Mutations in a minibinder against a GNAT-like domain protein

The target is a GNAT-like C-terminal domain-containing protein from Bacillota.

Target sequence: MEAFDIPALHALCIELSIPGPAAEACLAQAASAQAAPLLRHIPALLDASRAEAAMRELQAKCAPLSPNGLLELAVLLSAALEARKHYAARGVPDDVYLATMGCFSRFLNETHRWTGRWQFDRGFWVWRQLCGRLLRLGTLEFEALPLPAELAGPLGAAAGAPALSVHIPGDAMCMPETLHASYARRADFFARDGALPLTYCRTWLLSPRVKELLPPGSGIRNFMEDYTLADWDPDDNSGRLWLFGAPGIPDAALPERTSLQRGAKELLLQGKPLGSGLGLLKL

Starting binder sequence: MSRSERRRRLDRKLDELFQKYPDQYARLQHLFPVYLFSYQISKEEQLGQFEVKRNAAKQALEALTDEDDPEEREALEEAKELLEEMIDDVKRR

This is the structural model for those sequences.
């Protein structure tokens, strides 16, 4: 029976700056007898055509064994060890591999900041990094995918066409030069015959309702300037989590530490969601 | 009930669930990775995630004994019911 490579896993945790308490718990889970059979899920997690379904299978096996997600994390970090070879074989520089896998530490720290707990809760997302579908290129992330059918009309493009979805990590630096350097780098990995795929973003950071809360020159305004707004969802409230943190806080008790928090809280108390926008990146 | 109204109702039920069971927060966070609602993922992906979590809640309920905290059973029952409502909502889209 194949077993976890504990020394290699430990070394990767150090390279990725996995928080010490989470790394210790993860390594302890990897050493358990119940963990070794879960390694069989790794080949499918690294295959873009199978990774999402494999992630759901892994989650189903881990949920009754470890409700904090750290057993799942042990398997995913072991998958990341193998993914490094796939990145190298694809010609992806190792600094891009490390930046992309930096999501593990970022997600652990975000959840700990909001809840006080070391839990891993982004397995539904990270199969994208593991299979190489999503890369972090400077301050932004880019996901290569066929254009979802529901976005074809608003974006004026064909369903299934090659596309790049932009994602904004929570630690993104939204200065114009930093954003533009990130967009420019997508050509190194995704250009075909000198042309870039259609590049879009769906995010609360493109909501017109959020825009009205922001002073000129803010980082979010800088981000918005690079997009043509193709559509928006005034009923999407996903930004509430990103701006205020964990659920279970009544709107009246939300923090008001920034002008954006104060303006957003006022909207929520009026029964207005923050909204989200669908933007097409200006080339 | 409009799609917008259903979303707001489910959001309120989720907030109320976490507020009602503060001692069960870690368990509820695992069943409802609230980040799932904040990421732009496909309808198919969202349905699959809710189904995995509903089944996890069912398994957790089946594993409880009389020696476990009765509040844990209550929280898991309400969580399972809410996940079932979320599954139904996704299917209506």
């Amino acid at each position: 029976m194949e077993a976890f490579d504990i020394p290699a896993l430990h070394a990767l945790c150090i390279e990725l700056s996995i928080p010490g308490p989470a790394a210790e718990a993860c390594l302890a889970q990897a050493a358990s007898a119940q963990a070794a059979p879960l390694l069989r899920h790794i080949p499918a997690l690294l295959d873009a055509s199978r990774a999402e379904a494999a992630m759901r299978e892994l989650q189903a096996k881990c949920a009754p064994l470890s409700p904090n997600g750290l057993l799942e994390l042990a398997v995913l970090l072991s998958a990341a060890l193998e993914a490094r070879k796939h990145y190298a074989a694809r010609g992806v520089p190792d600094d891009v591999y490390l930046a992309t896998m930096g999501c593990f530490s970022r997600f652990l720290n975000e959840t700990h900041r909001w809840t006080g707990r070391w839990q891993f809760d982004r397995g539904f997302w990270v199969w994208r990094q593991l299979c190489g579908r999503l890369l972090r290129l400077g301050t932004l992330e880019f996901e290569a995918l066929p254009l979802p059918a529901e976005l074809a009309g608003p974006l004026g493009a064909a369903a299934g066409a090659p596309a790049l979805s932009v994602h904004i990590p929570g630690d993104a630096m939204c200065m114009p030069e930093t954003l533009h350097a990130s967009y420019a780098r997508r050509a190194d990995f995704f250009a075909r015959d000198g042309a870039l795929p259609l590049t879009y973003c769906r995010t609360w950071l493109l909501s017109p309702r959020v825009k009205e809360l922001l002073p000129p020159g803010s980082g979010i305004r800088n981000f918005m300037e690079d997009y043509t707004l193709a559509d928006w969802d005034p009923d999407d409230n996903s930004g509430r989590l990103w701006l205020f943190g964990a659920p279970g806080i009544p709107d009246a008790a939300l923090p008001e530490r920034t002008s954006l928090q104060r303006g957003a809280k006022e909207l929520l108390l009026q029964g207005k969601p923050l909204g989200s926008g669908l933007g097409l990146l200006k080339l | 009930m409009s799609r917008s109204e259903r979303r707001r109702r489910l959001d309120r039920k989720l907030d109320e669930l976490f507020q009602k069971y503060p001692d069960q927060y870690a368990r509820l966070q695992h069943l409802f990775p609230v980040y799932l609602f904040s990421y732009q993922i496909s309808k198919e992906e969202q349905l699959g995630q809710f189904e995995v979590k509903r089944n996890a809640a069912k398994q957790a309920l089946e594993a409880l004994t009389d020696e476990d905290d009765p509040e844990e059973r209550e929280a898991l029952e309400e969580a399972k019911e809410l996940l079932e409502e979320m599954i139904d909502d996704v299917k209506r889209r």

All structures and effects described here come from computational prediction, not measurement, and real binding may differ.

1. We begin with E45R, in the binder's third helix, which is predicted to weaken binding greatly. The original glutamate forms a salt bridge with target R128 while resting against target E52, a like charge. With arginine, the model cannot place the binder reliably, so we have no new contacts to read. Setting a positive charge beside R128 probably costs more than relieving the repulsion from E52 gains. The starting design remains the running best.

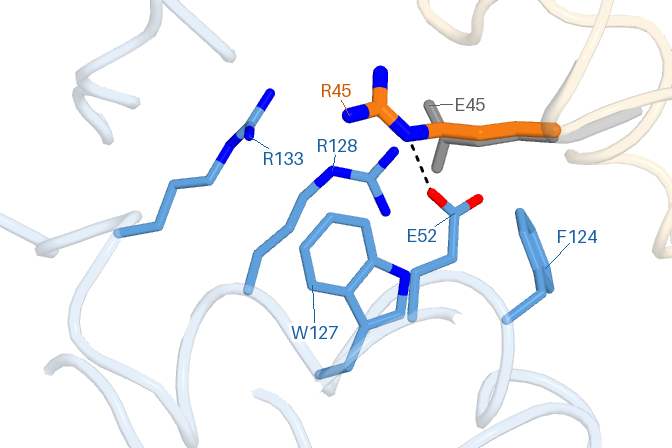
E45R near target E52, W127 and R128, with the old side chain in gray, the new one in orange and the target's residues in blue. Only one of the repeated predictions is pictured each time, with dashes for its possible hydrogen bonds; the description keeps to bonds found in a majority of the models.

2. Next is R7Y, in the first helix, and the modelled interface is about as good as before. Arginine makes salt bridges with target D233 and D236, whereas tyrosine only grazes target S238. Binder Y39 also loses its hydrogen bond to target R122. Attractive as those charge pairs look, they appear dispensable. We keep the arginine.

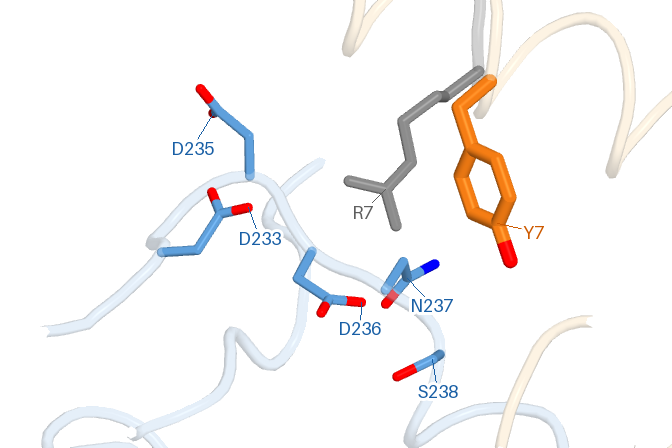
R7Y with target D233, D236 and S238.

3. Q59M, in the binder's third helix, is neither superior nor inferior by the score. The glutamine only skims target A60 and P64. Methionine, being more hydrophobic, settles against P64, and binder Y25 gains a hydrogen bond to the backbone of target P247. These additions bring no clear benefit, and the mutation is not retained.

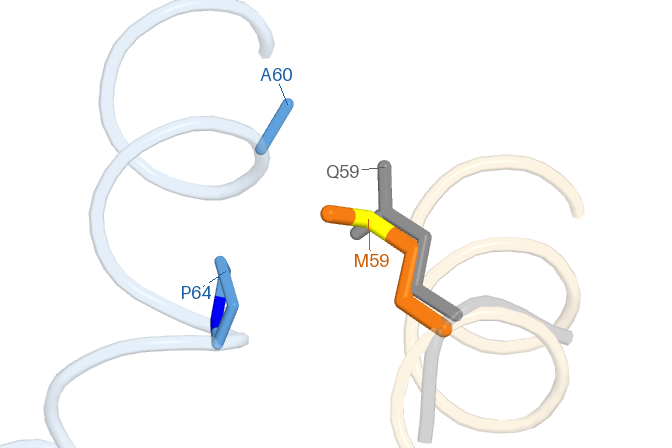
Binder mutation Q59M beside target A60 and P64.

4. With E45D, the modelled interface deteriorates sharply. Aspartate keeps the negative charge but is one carbon shorter. It still lies against target E52, with the same unfavorable pairing of charges, but its salt bridge goes to target R56 instead of R128. Charge alone is evidently not enough, and I would infer that reaching R128 matters.

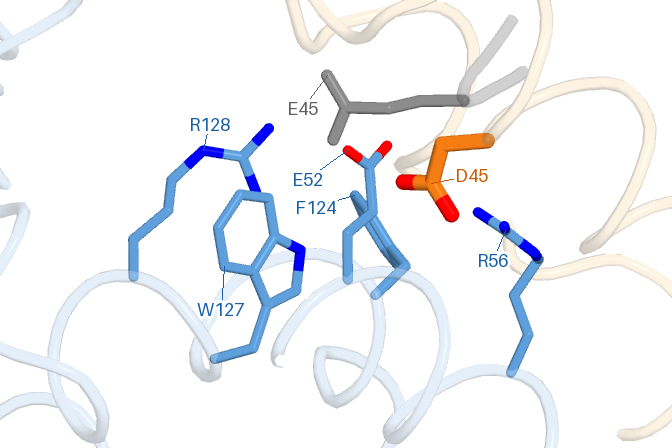
E45D among target E52, R56 and R128.

5. The mutant E45K underperforms badly in silico. As with arginine, no dependable binding arrangement emerges. Lysine could in principle pair with target E52, but it cannot replace glutamate as a partner for target R128 and may well repel it.

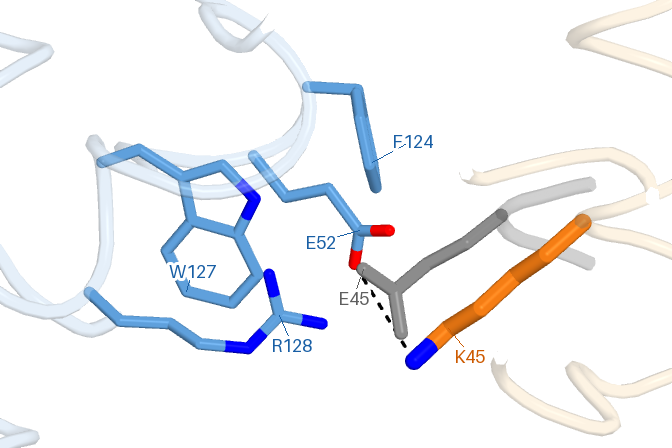
E45K with target E52, F124, W127 and R128.

6. E45P is far inferior to the running best by the score. Proline still touches target E52, but the R128 salt bridge is gone and the binder shifts on the target. Binder V34 trades target L241 and P247 for F124, binder P33 and L36 come to rest on target D121 and P247 respectively, and binder S4 no longer leans on target D235. Proline can distort a helix, which may add to the cost of the missing bridge.

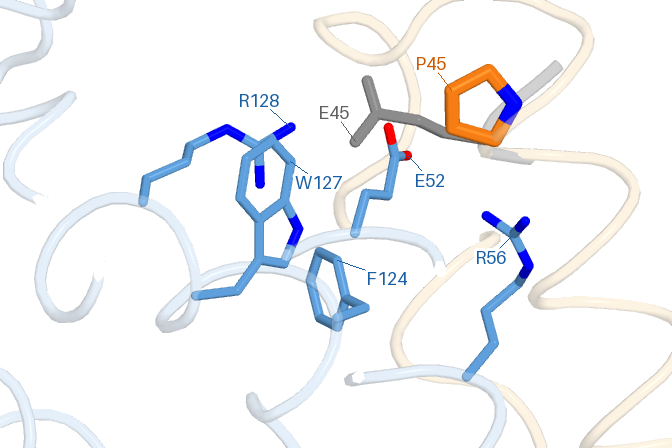
E45P near target E52, R56 and R128.

7. D15S, in the first helix, is predicted to strengthen binding. The aspartate makes only glancing contact with target R240, P247 and G248, while serine hydrogen-bonds to the backbone of P247. Binder F18 now meets target G248, binder Y25 meets P247, and the backbone of binder A26 bonds to target Q119. In exchange, binder V34 leaves target L241 and P247, and binder S4 loses its packing on target D235. A small, neutral hydroxyl plausibly sits against this loop more easily than a carboxylate does. This mutant becomes the running best.

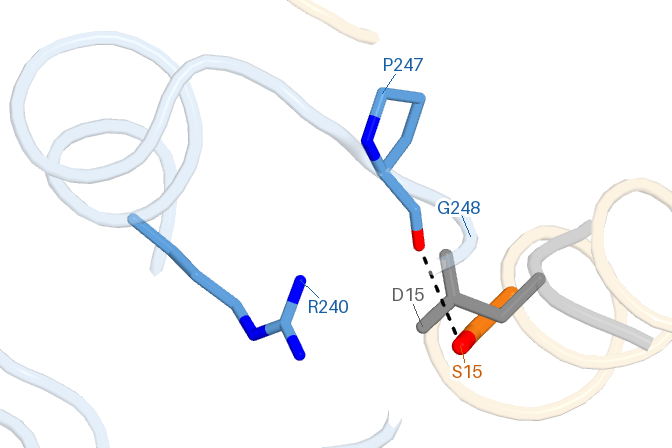
D15S beside target R240, P247 and G248.

8. On that background, S4Y, near the start of the first helix, underperforms in silico. Serine hydrogen-bonds to target D235. Tyrosine instead lies against target N237, G271, K272 and P273, and the binder moves. Binder R8 swaps its salt bridge from target D235 to D251, binder R3 pairs with target D233, and binder Q29 bonds to target Q119, but binder S15 and F18 both lose hold of target P247. The large ring seems to gain its contacts at the expense of the overall fit, so serine stays.

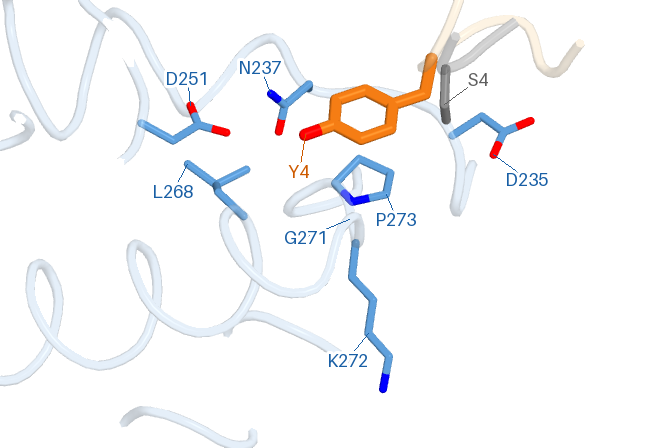
S4Y with target D235, N237, G271, K272 and P273, the old binder superimposed on the new pose.

9. We return to the third helix with E45T, and predicted binding becomes much weaker. Threonine replaces the like-charge encounter with target E52 by a hydrogen bond, but it makes no salt bridge to R128. Binder P33 also comes off target D121, and binder F37 off target W114. The lost R128 bridge is common to every replacement so far, making it the likeliest reason to keep glutamate.

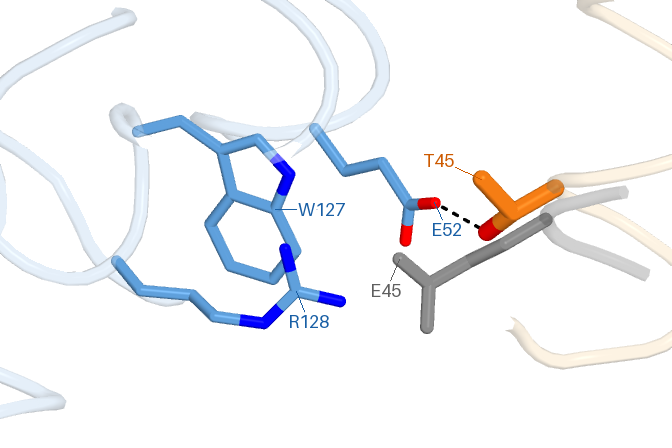
E45T with target E52, W127 and R128.

10. With Q29F, in the second helix, the modelled interface improves. In the running best, this glutamine simply rests on target T115. Phenylalanine spreads across target T111, W114, T115, D121 and P247. Binder Y25 gains a hydrogen bond to the P247 backbone and binder H30 gains one to D121, although binder S15 loses its own bond to P247. The aromatic ring probably helps by covering the nonpolar surfaces of tryptophan, proline and threonine. D15S/Q29F is now the running best.

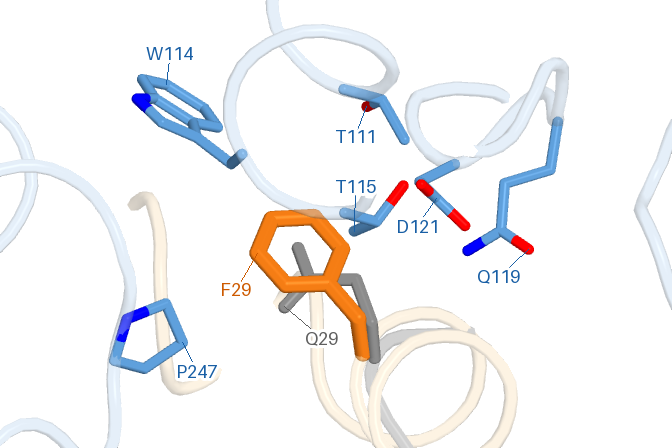
Q29F among target T111, W114, T115, D121 and P247.

11. P33V, also in the second helix, leaves predicted binding essentially unchanged. Valine sits on target D121 and F124, just as proline does. Binder H30 exchanges its D121 hydrogen bond for packing against target Q119 and D121, while binder Y39 picks up target S238 and binder Q40 loses its packing on target R202. Either compact nonpolar residue seems to serve, and proline stays.

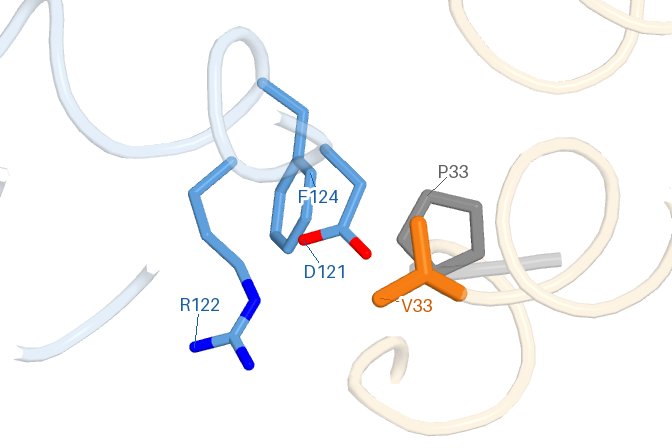
P33V beside target D121, R122 and F124.

12. The mutant F18Y, in the first helix, performs on a par with the running best in silico. Phenylalanine covers target P247 and G248, and tyrosine keeps only the P247 contact. Elsewhere, binder Y39 gains contact with target R202 and S238. A ring against proline is preserved and the added hydroxyl finds no partner on the target, which may explain the tie. We keep phenylalanine.

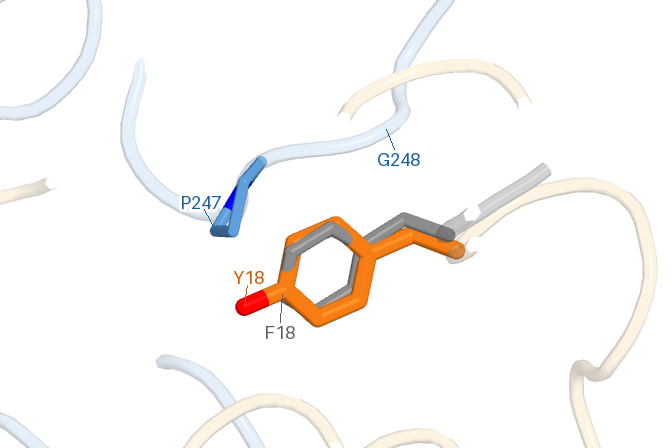
F18Y next to target P247 and G248.

13. For Q40E, in the loop after the binder's second helix, the modelled interface neither improves nor deteriorates appreciably. Glutamine rests on target R202 and hydrogen-bonds to its backbone. Glutamate still rests there but bonds to target H167 instead, with no salt bridge to the arginine. This looks like an even exchange, and we do not carry it forward.

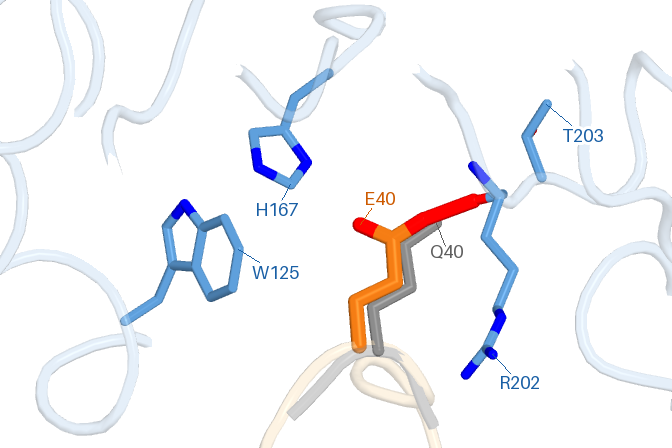
Q40E with target H167, R202 and T203.

14. In the same loop, I41L is roughly level with the running best by the score. Isoleucine lies against target W125, and leucine touches both W125 and F124. These aromatic residues appear content with either branched hydrocarbon side chain, so isoleucine remains.

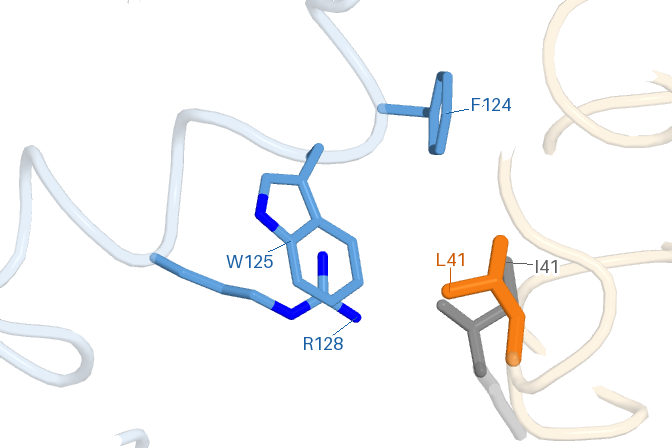
I41L beside target F124 and W125.

15. R7L, back in the first helix, is predicted to have little effect on binding. In the running best, arginine forms a salt bridge with target D233 and lies against D235. Leucine keeps only the D235 contact, but binder R3 now pairs with both aspartates. That neighbor may be compensating, although the earlier tyrosine was tolerated without such help. R7 stays.

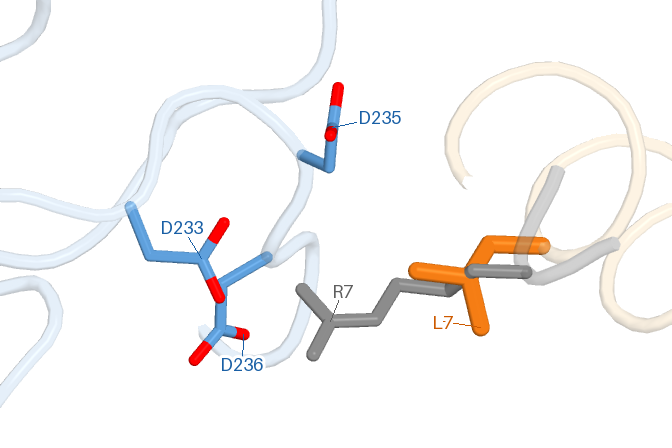
R7L near target D233, D235 and D236.

16. Shortening the binder's glutamine with Q59N, in the third helix, makes no real difference in silico. Glutamine now rests on target P64, whereas asparagine has no consistent contact with the target. Together with the methionine result, this suggests that touching P64 contributes little. The running best is unchanged.

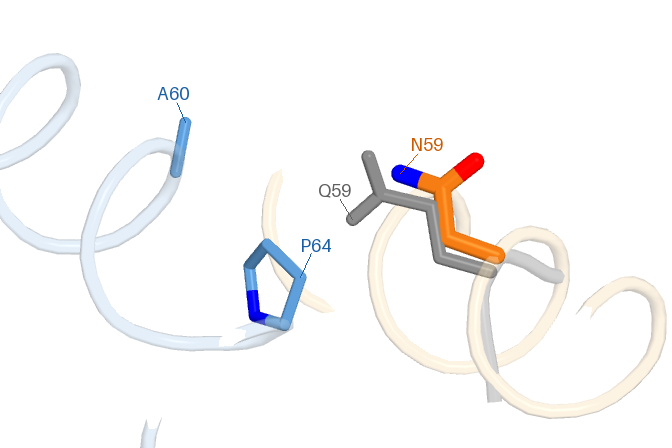
Binder mutation Q59N near target A60 and P64.

17. Y25A, in the second helix, leaves the modelled interface about as favorable as it was. Tyrosine lies on target T115 and P247 and hydrogen-bonds to the P247 backbone, while alanine keeps none of this. The contacts do not explain why so large a truncation is tolerated, though binder F29 does cover both of those residues. The mutation is not adopted.

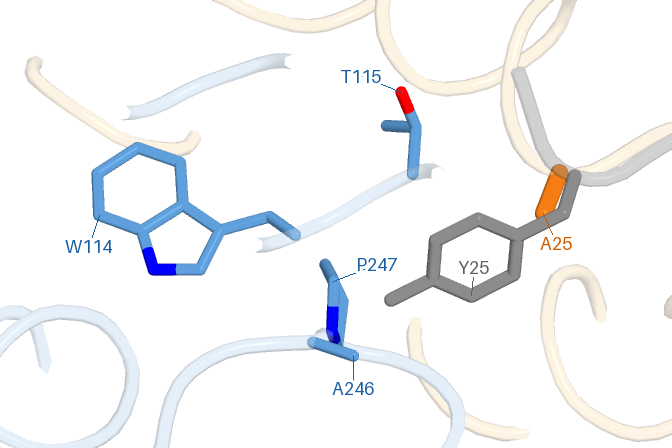
Y25A with target W114, T115, A246 and P247.

The best design overall is D15S/Q29F, which is predicted to bind far more strongly than the starting design and has a confidently modelled interface.

Final binder sequence: MSRSERRRRLDRKLSELFQKYPDQYARLFHLFPVYLFSYQISKEEQLGQFEVKRNAAKQALEALTDEDDPEEREALEEAKELLEEMIDDVKRR

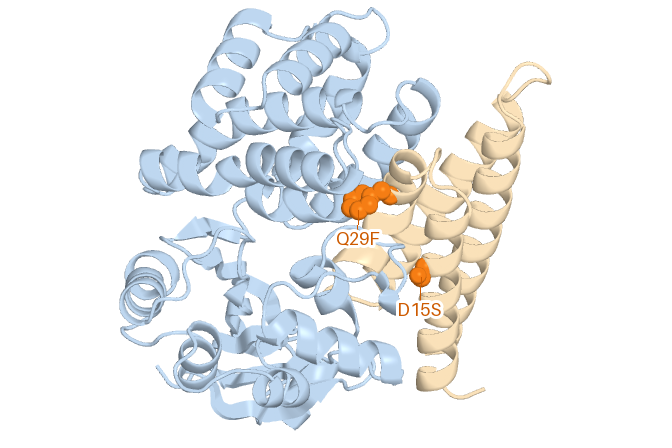
The whole final complex, with the target in pale blue, the binder in pale orange and the side chains that differ from the start as orange spheres.

So what does this target want from a binder? The predictions favor glutamate at binder position 45, where it reaches target R128 despite the nearby E52. They favor an aromatic ring at position 29, against target T111, W114, T115 and P247. At position 15 they prefer small, neutral serine to aspartate, although its hydrogen bond does not survive in the final model. At position 4, serine beside target D235 is preferred to bulky tyrosine.

Around these, the final model has binder F37 against target W114, F124, L241 and W242, binder H30 bonding to target D121, and binder R8 paired with target D235, though none of these binder residues was varied. Position 18 accepts either phenylalanine or tyrosine against target P247, and positions 33 and 41 accept the aliphatic side chains tried near target F124 and W125. Binder positions 7, 25, 40 and 59 tolerate the changes made, so a visible contact need not be an important one. The predictions argue against a large ring at position 4 and, above all, against reversing, removing or shortening the reach of the negative charge at position 45.